The target is a bacterial GIY-YIG domain-containing protein.

Target sequence: MWFYVYILKLNNGKHYVGCTANLKERYSRHSKGHVPATRAHLPLKLIWCCSFPDRYKAYEFERYLKSGSGRAFAARHLYKAS

Starting nanobody, numbered sequentially along the chain: QVQLVESGGGLVQAGGSLRLSCAASGFIGDILFIAWFRRAPGKEREFVAAIFIRDDTAFYTDSVKGRFTISRDHAKNTVSLQMNSLRPEDTAVYYCAAMVGKGGPLSGLTYWGQGTRVTVSA

All structures and effects on binding are computed from a model's assessment of the interface, not measured.

In step 1, the A58->L + F59->W variant shows greatly reduced predicted binding relative to the starting nanobody, which remains the template, meaning the best design so far. In the binder's CDR2, F59 rests against target C50, F52 and F61, while A58 only grazes target F52 and P53. The variant cannot be placed reliably. Two larger side chains may crowd this surface, but their effects cannot be separated here.

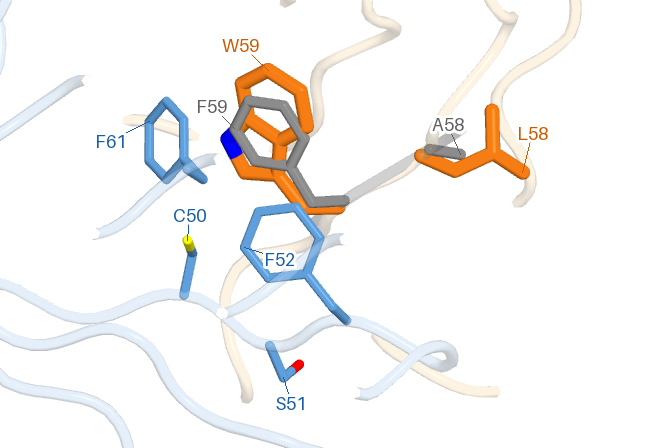
A58->L + F59->W near target C50, S51, F52 and F61, with old side chains gray, new ones orange and target residues blue. Only one of the repeated predictions is pictured each time, with dashes for its possible hydrogen bonds; only those that persist from model to model count as bonds in the text.

In step 2, the predicted effect of A58->Y + F59->E is strongly unfavorable. Again no dependable binding geometry emerges. A carboxylate would be costly to bury on the nonpolar patch that binder F59 covers, although the bulky tyrosine could also be responsible.

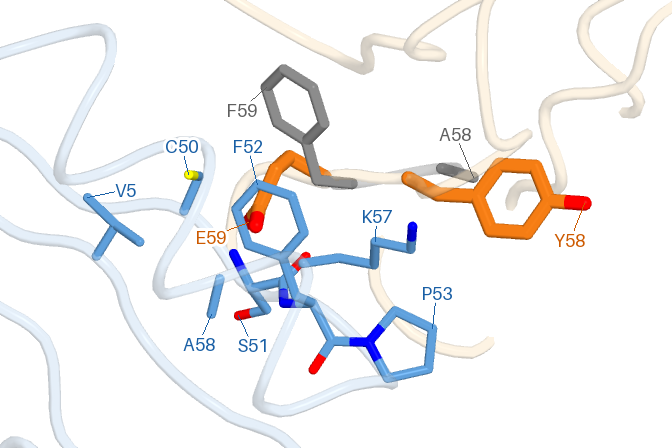
A58->Y + F59->E overlaid on the template's pose, near target C50, F52, P53 and K57.

Step 3, L32->F, weakens predicted affinity. This CDR1 leucine lies against target Y64. Phenylalanine is chemically a reasonable partner for a tyrosine ring, yet the variant's placement is uncertain, so no contacts are available to explain the loss. The template keeps leucine.

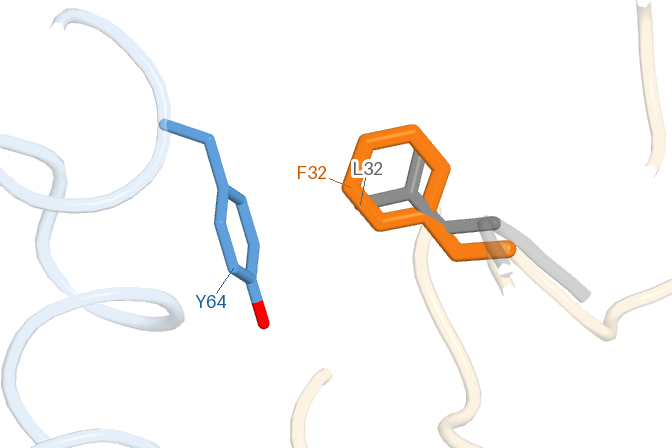
L32->F beside target Y64.

In step 4, modelling T57->D suggests much poorer binding. The CDR2 threonine touches target F52 and K57. Aspartate might be expected to pair with that lysine, but no well-defined complex results. The added charge may sit badly beside an aromatic ring and close to the binder's own D55.

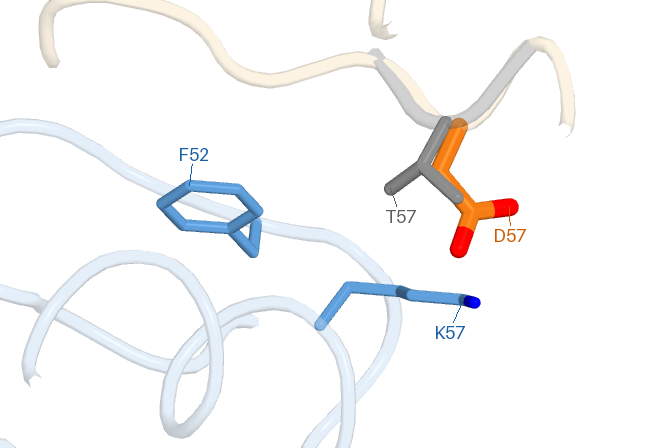
T57->D overlaid on the template's pose, with target F52 and K57.

The computed outcome of step 5, D55->I + G108->S, is a less stable complex. Binder D55, in CDR2, forms a salt bridge with target K57, though it also lies near the like-charged target E60. Binder G108, in CDR3, just reaches target S69. The variant's orientation is unresolved. Isoleucine cannot keep the salt bridge, a plausible cost, but the serine may contribute too.

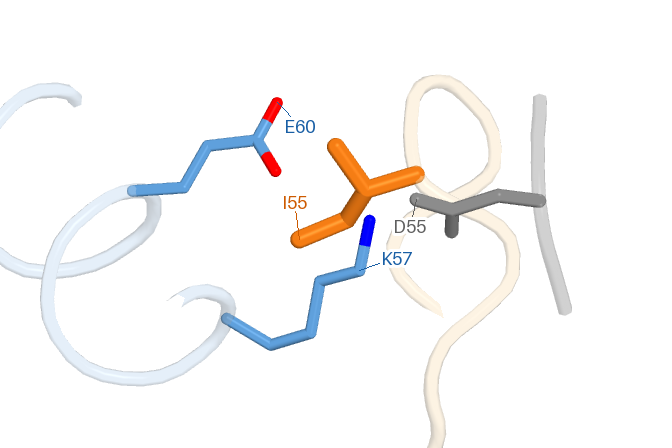
D55->I overlaid on the template's pose, with target K57 and E60.

In step 6, D55->E + A58->G is predicted to leave complex formation essentially unaffected. Glutamate keeps the bridge to target K57 and leans on that residue, while remaining near target E60. Glycine skims target F52 and P53 as alanine does, and binder F33 loses contact with target F61. Conserving the charge seems to make the exchange tolerable, but without a gain the template stands.

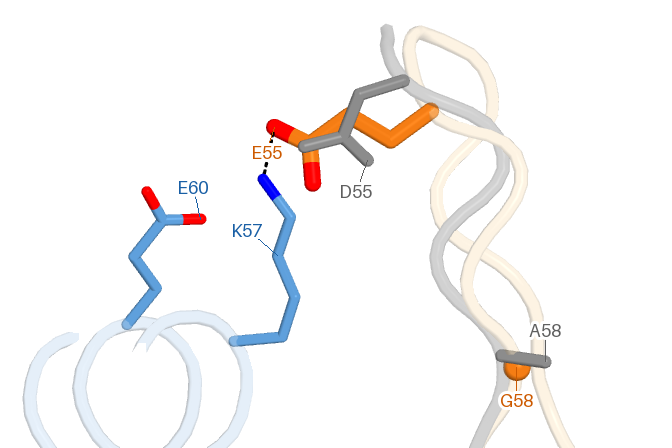
D55->E + A58->G, shown with target K57 and E60.

In step 7, the T110->E variant shows improved predicted binding. The CDR3 threonine hardly reaches target F73 and H77. Glutamate, longer and negatively charged, forms a salt bridge with target R76 and both hydrogen-bonds to and lies against target H77. These new interactions probably account for the gain, and the variant becomes the template.

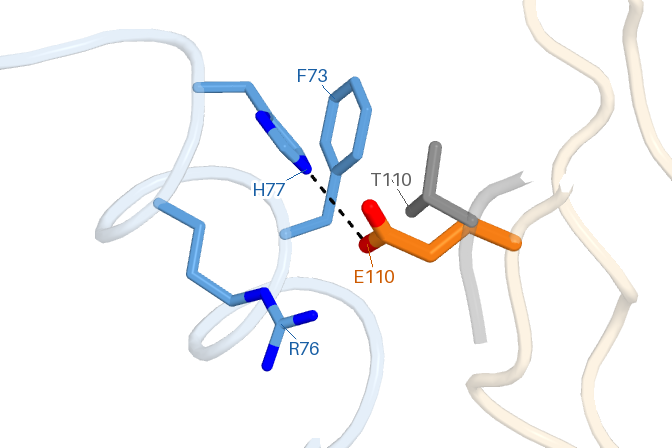
T110->E with target F73, R76 and H77.

In step 8, the modelled effect of T57->F + E110->T is strongly unfavorable, and no trustworthy placement is found. In the template, binder T57 touches target K57, and binder E110 engages target R76 and H77. Returning to threonine removes the charge needed for the salt bridge, so the loss cannot be assigned to phenylalanine in particular.

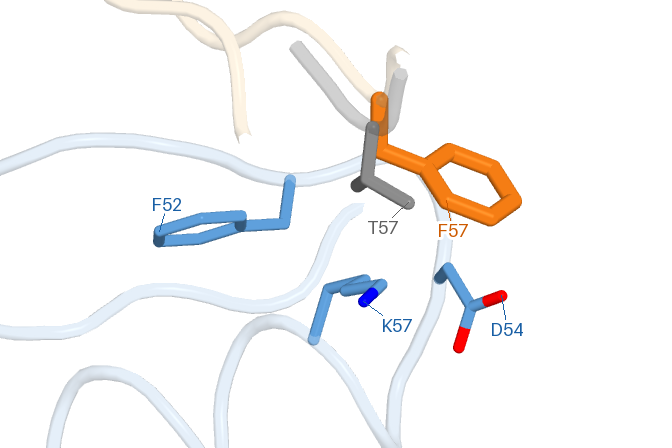
T57->F with target F52, D54 and K57.

Step 9, F59->H, sharply weakens predicted affinity. Histidine retains a ring where phenylalanine meets target C50, F52 and F61, but the complex is no longer modelled with confidence. A likely reason is that its polar nitrogens find little compensation for leaving water on this nonpolar patch.

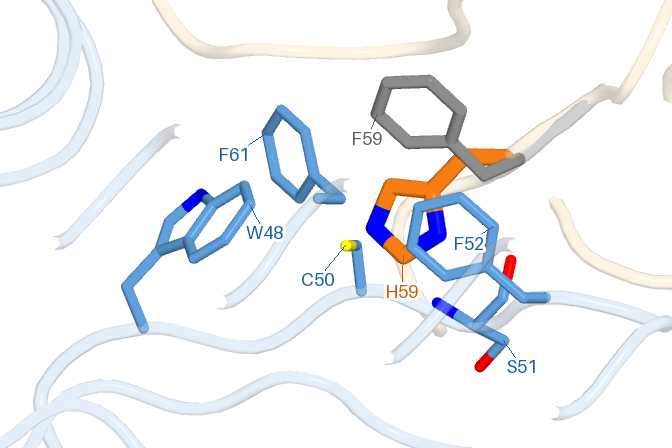
F59->H overlaid on the template's pose, near target W48, C50, F52 and F61.

In step 10, modelling T57->W suggests poorer binding. Threonine touches target K57, whereas tryptophan spreads across target F52, K57 and E60. Elsewhere, however, binder F33 loses target F61, and binder R54 loses its salt bridge to target E60, along with an unfavorable approach to target K57. The large ring appears to gain contacts at its neighbors' expense, and the template keeps threonine.

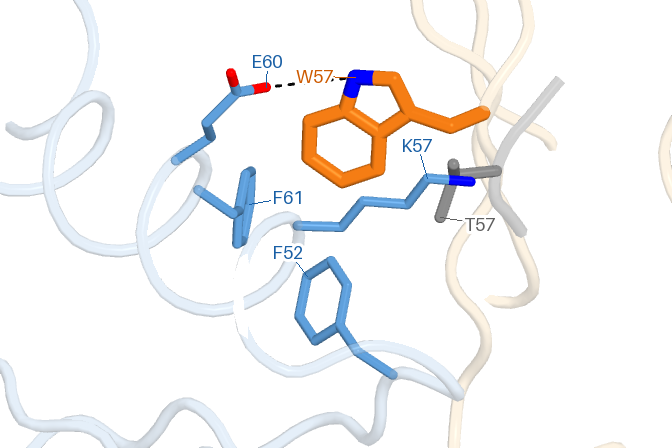
T57->W with target F52, K57, E60 and F61.

The computed outcome of step 11, L32->F + F52->L, is a more stable complex. Binder F32 keeps leucine's contact with target Y64 and adds target E60. In CDR2, binder position 52 gives up its packing against target F61, and the new leucine only brushes target K57 and E60. Since L32->F alone fares worse in step 3, the smaller residue at 52 may make room for the ring. The template has also acquired E110 since then, so this reading is tentative. Both replacements are carried forward.

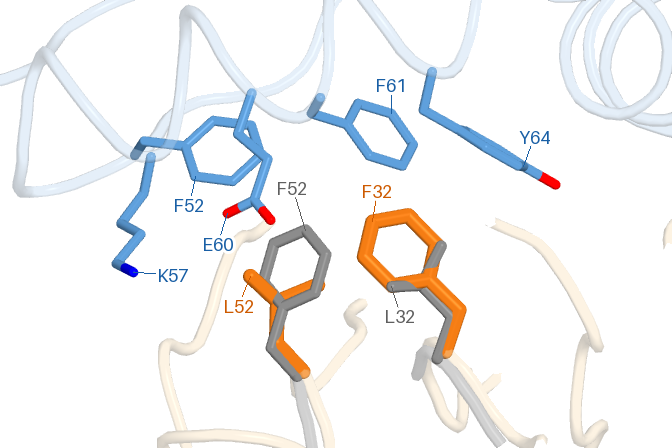
L32->F + F52->L with target F52, K57, E60, F61 and Y64.

In step 12, F32->G + E110->D is expected to disfavor complex formation strongly. The variant has no reliable docking geometry. Glycine removes the ring that meets target E60 and Y64, while aspartate keeps the charge but shortens the reach toward target R76 and H77. Either change, or both, could explain the drop.

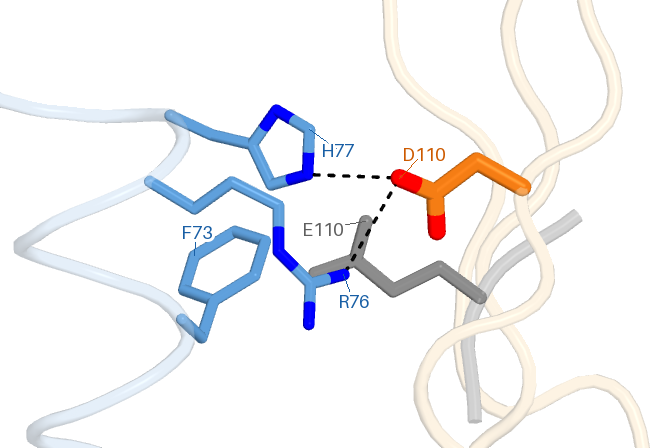
E110->D with target F73, R76 and H77.

In step 13, the E110->T variant shows greatly reduced predicted binding. Threonine makes only glancing contact with target H77, losing both the hydrogen bond to it and the salt bridge to target R76. Among other shifts, binder F32 parts from target E60. This single reversal isolates the value of the glutamate, which stays in the template.

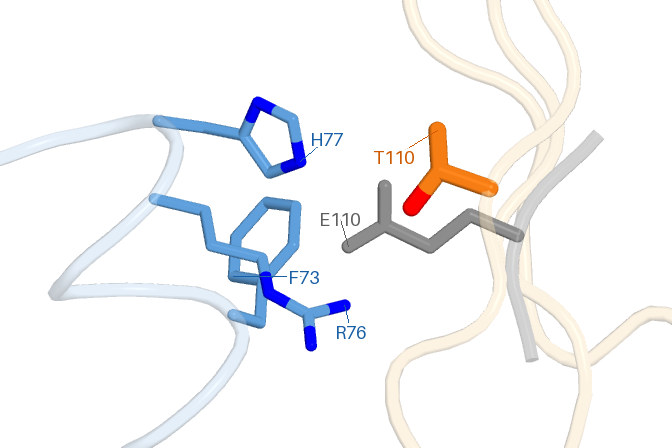
E110->T with target F73, R76 and H77.

In step 14, the predicted effect of F59->W is strongly unfavorable. Tryptophan meets target C50, F52 and F61, just as phenylalanine does, while binder F32 loses target E60. These contacts hardly explain so large a decline. The bigger ring may prevent the two surfaces from settling together.

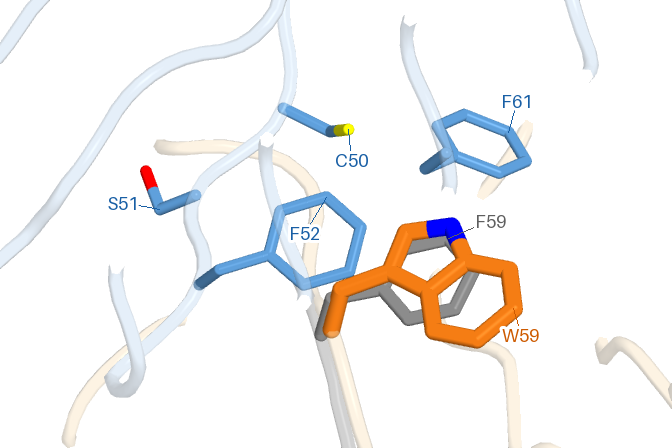
F59->W with target C50, S51, F52 and F61.

Step 15, L52->R, sharply weakens predicted affinity. Where leucine lightly touches target K57 and E60, arginine forms a salt bridge with the glutamate but brings its positive charge near the lysine. Binder F32 and F33 also lose their contacts with target E60 and F61, respectively, and binder D55 approaches the like-charged target E60. Repulsion and disturbed packing apparently outweigh the new bridge.

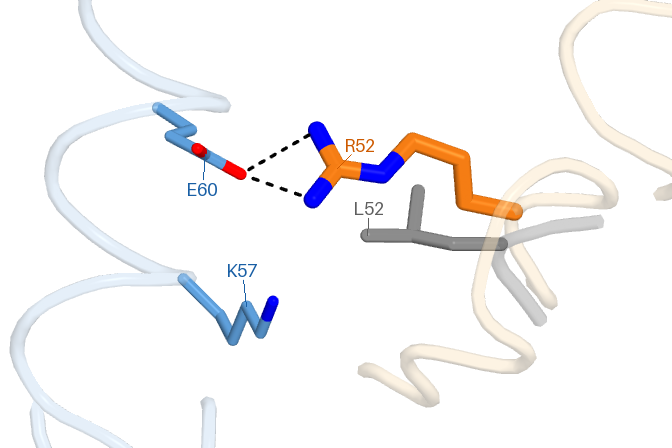
L52->R with target K57 and E60.

In step 16, modelling A58->G + F59->A suggests much better binding. Alanine keeps the contact with target F52 but gives up target C50 and F61. Glycine skims target S51 and P53, as its predecessor does, and now target F52 too. Meanwhile binder F47 gains target C50, and binder L52 gains target F52. Removing bulk may let these neighbors close onto the target's strand. Glycine at 58 brings no evident gain in step 6, but neither replacement is tested alone, so the credit belongs to the pair. Both enter the template.

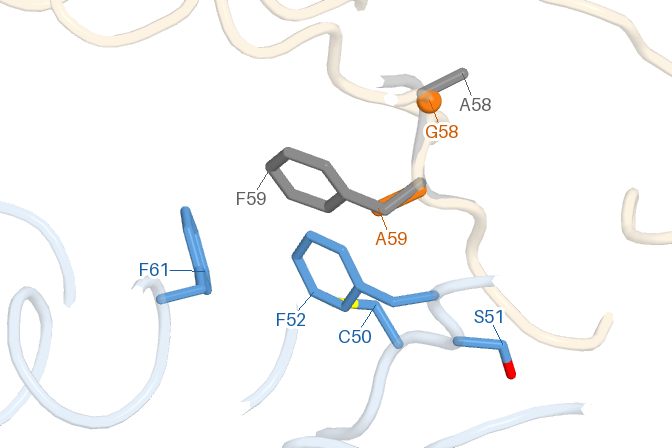
A58->G + F59->A with target C50, S51, F52 and F61.

The best design overall carries L32->F + F52->L + A58->G + F59->A + T110->E. It is predicted to bind far better than the starting nanobody, and its interface is modelled with confidence.

Final sequence: QVQLVESGGGLVQAGGSLRLSCAASGFIGDIFFIAWFRRAPGKEREFVAAILIRDDTGAYTDSVKGRFTISRDHAKNTVSLQMNSLRPEDTAVYYCAAMVGKGGPLSGLEYWGQGTRVTVSA

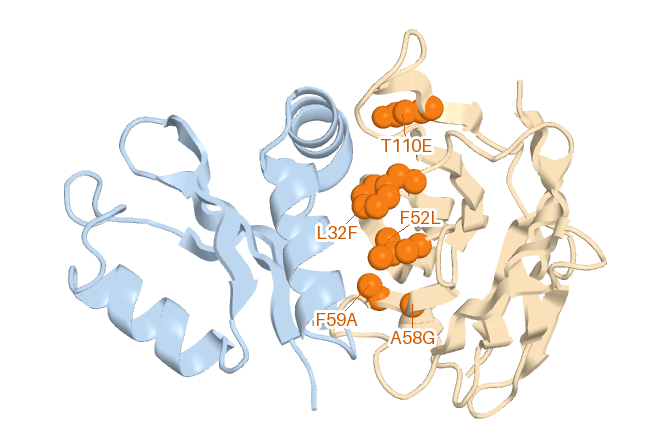
The whole final complex, with the target pale blue, the binder pale orange and side chains that differ from the start as orange spheres.

The predictions favor a binder that covers this target's aromatic surface with nonpolar side chains. Binder F32 and F33 meet target F61 and Y64, with F32 favored only in a design that also has L52 and E110. Binder F33, F37 and M99 gather on target F73, binder F37 and W112 lie against target H77, and binder F47 covers target W48, C50 and L78. Binder Y60 makes a backbone hydrogen bond with target S51. Of these contacts, only position 32 is varied, so the others rest on the modelled structure alone.

Among polar positions, the clearest preference is for glutamate at binder 110, reaching target R76 and H77. An acid at binder 55 also appears to suit target K57, while binder R54 pairs with target E60. Elsewhere in CDR2, the predictions favor modest size: leucine at 52, threonine at 57, and glycine with alanine at 58 and 59. They disfavor arginine at 52, aspartate or tryptophan at 57, and polar or oversized side chains at 59, and they suggest that an added contact is of little use if it disturbs the packing around it.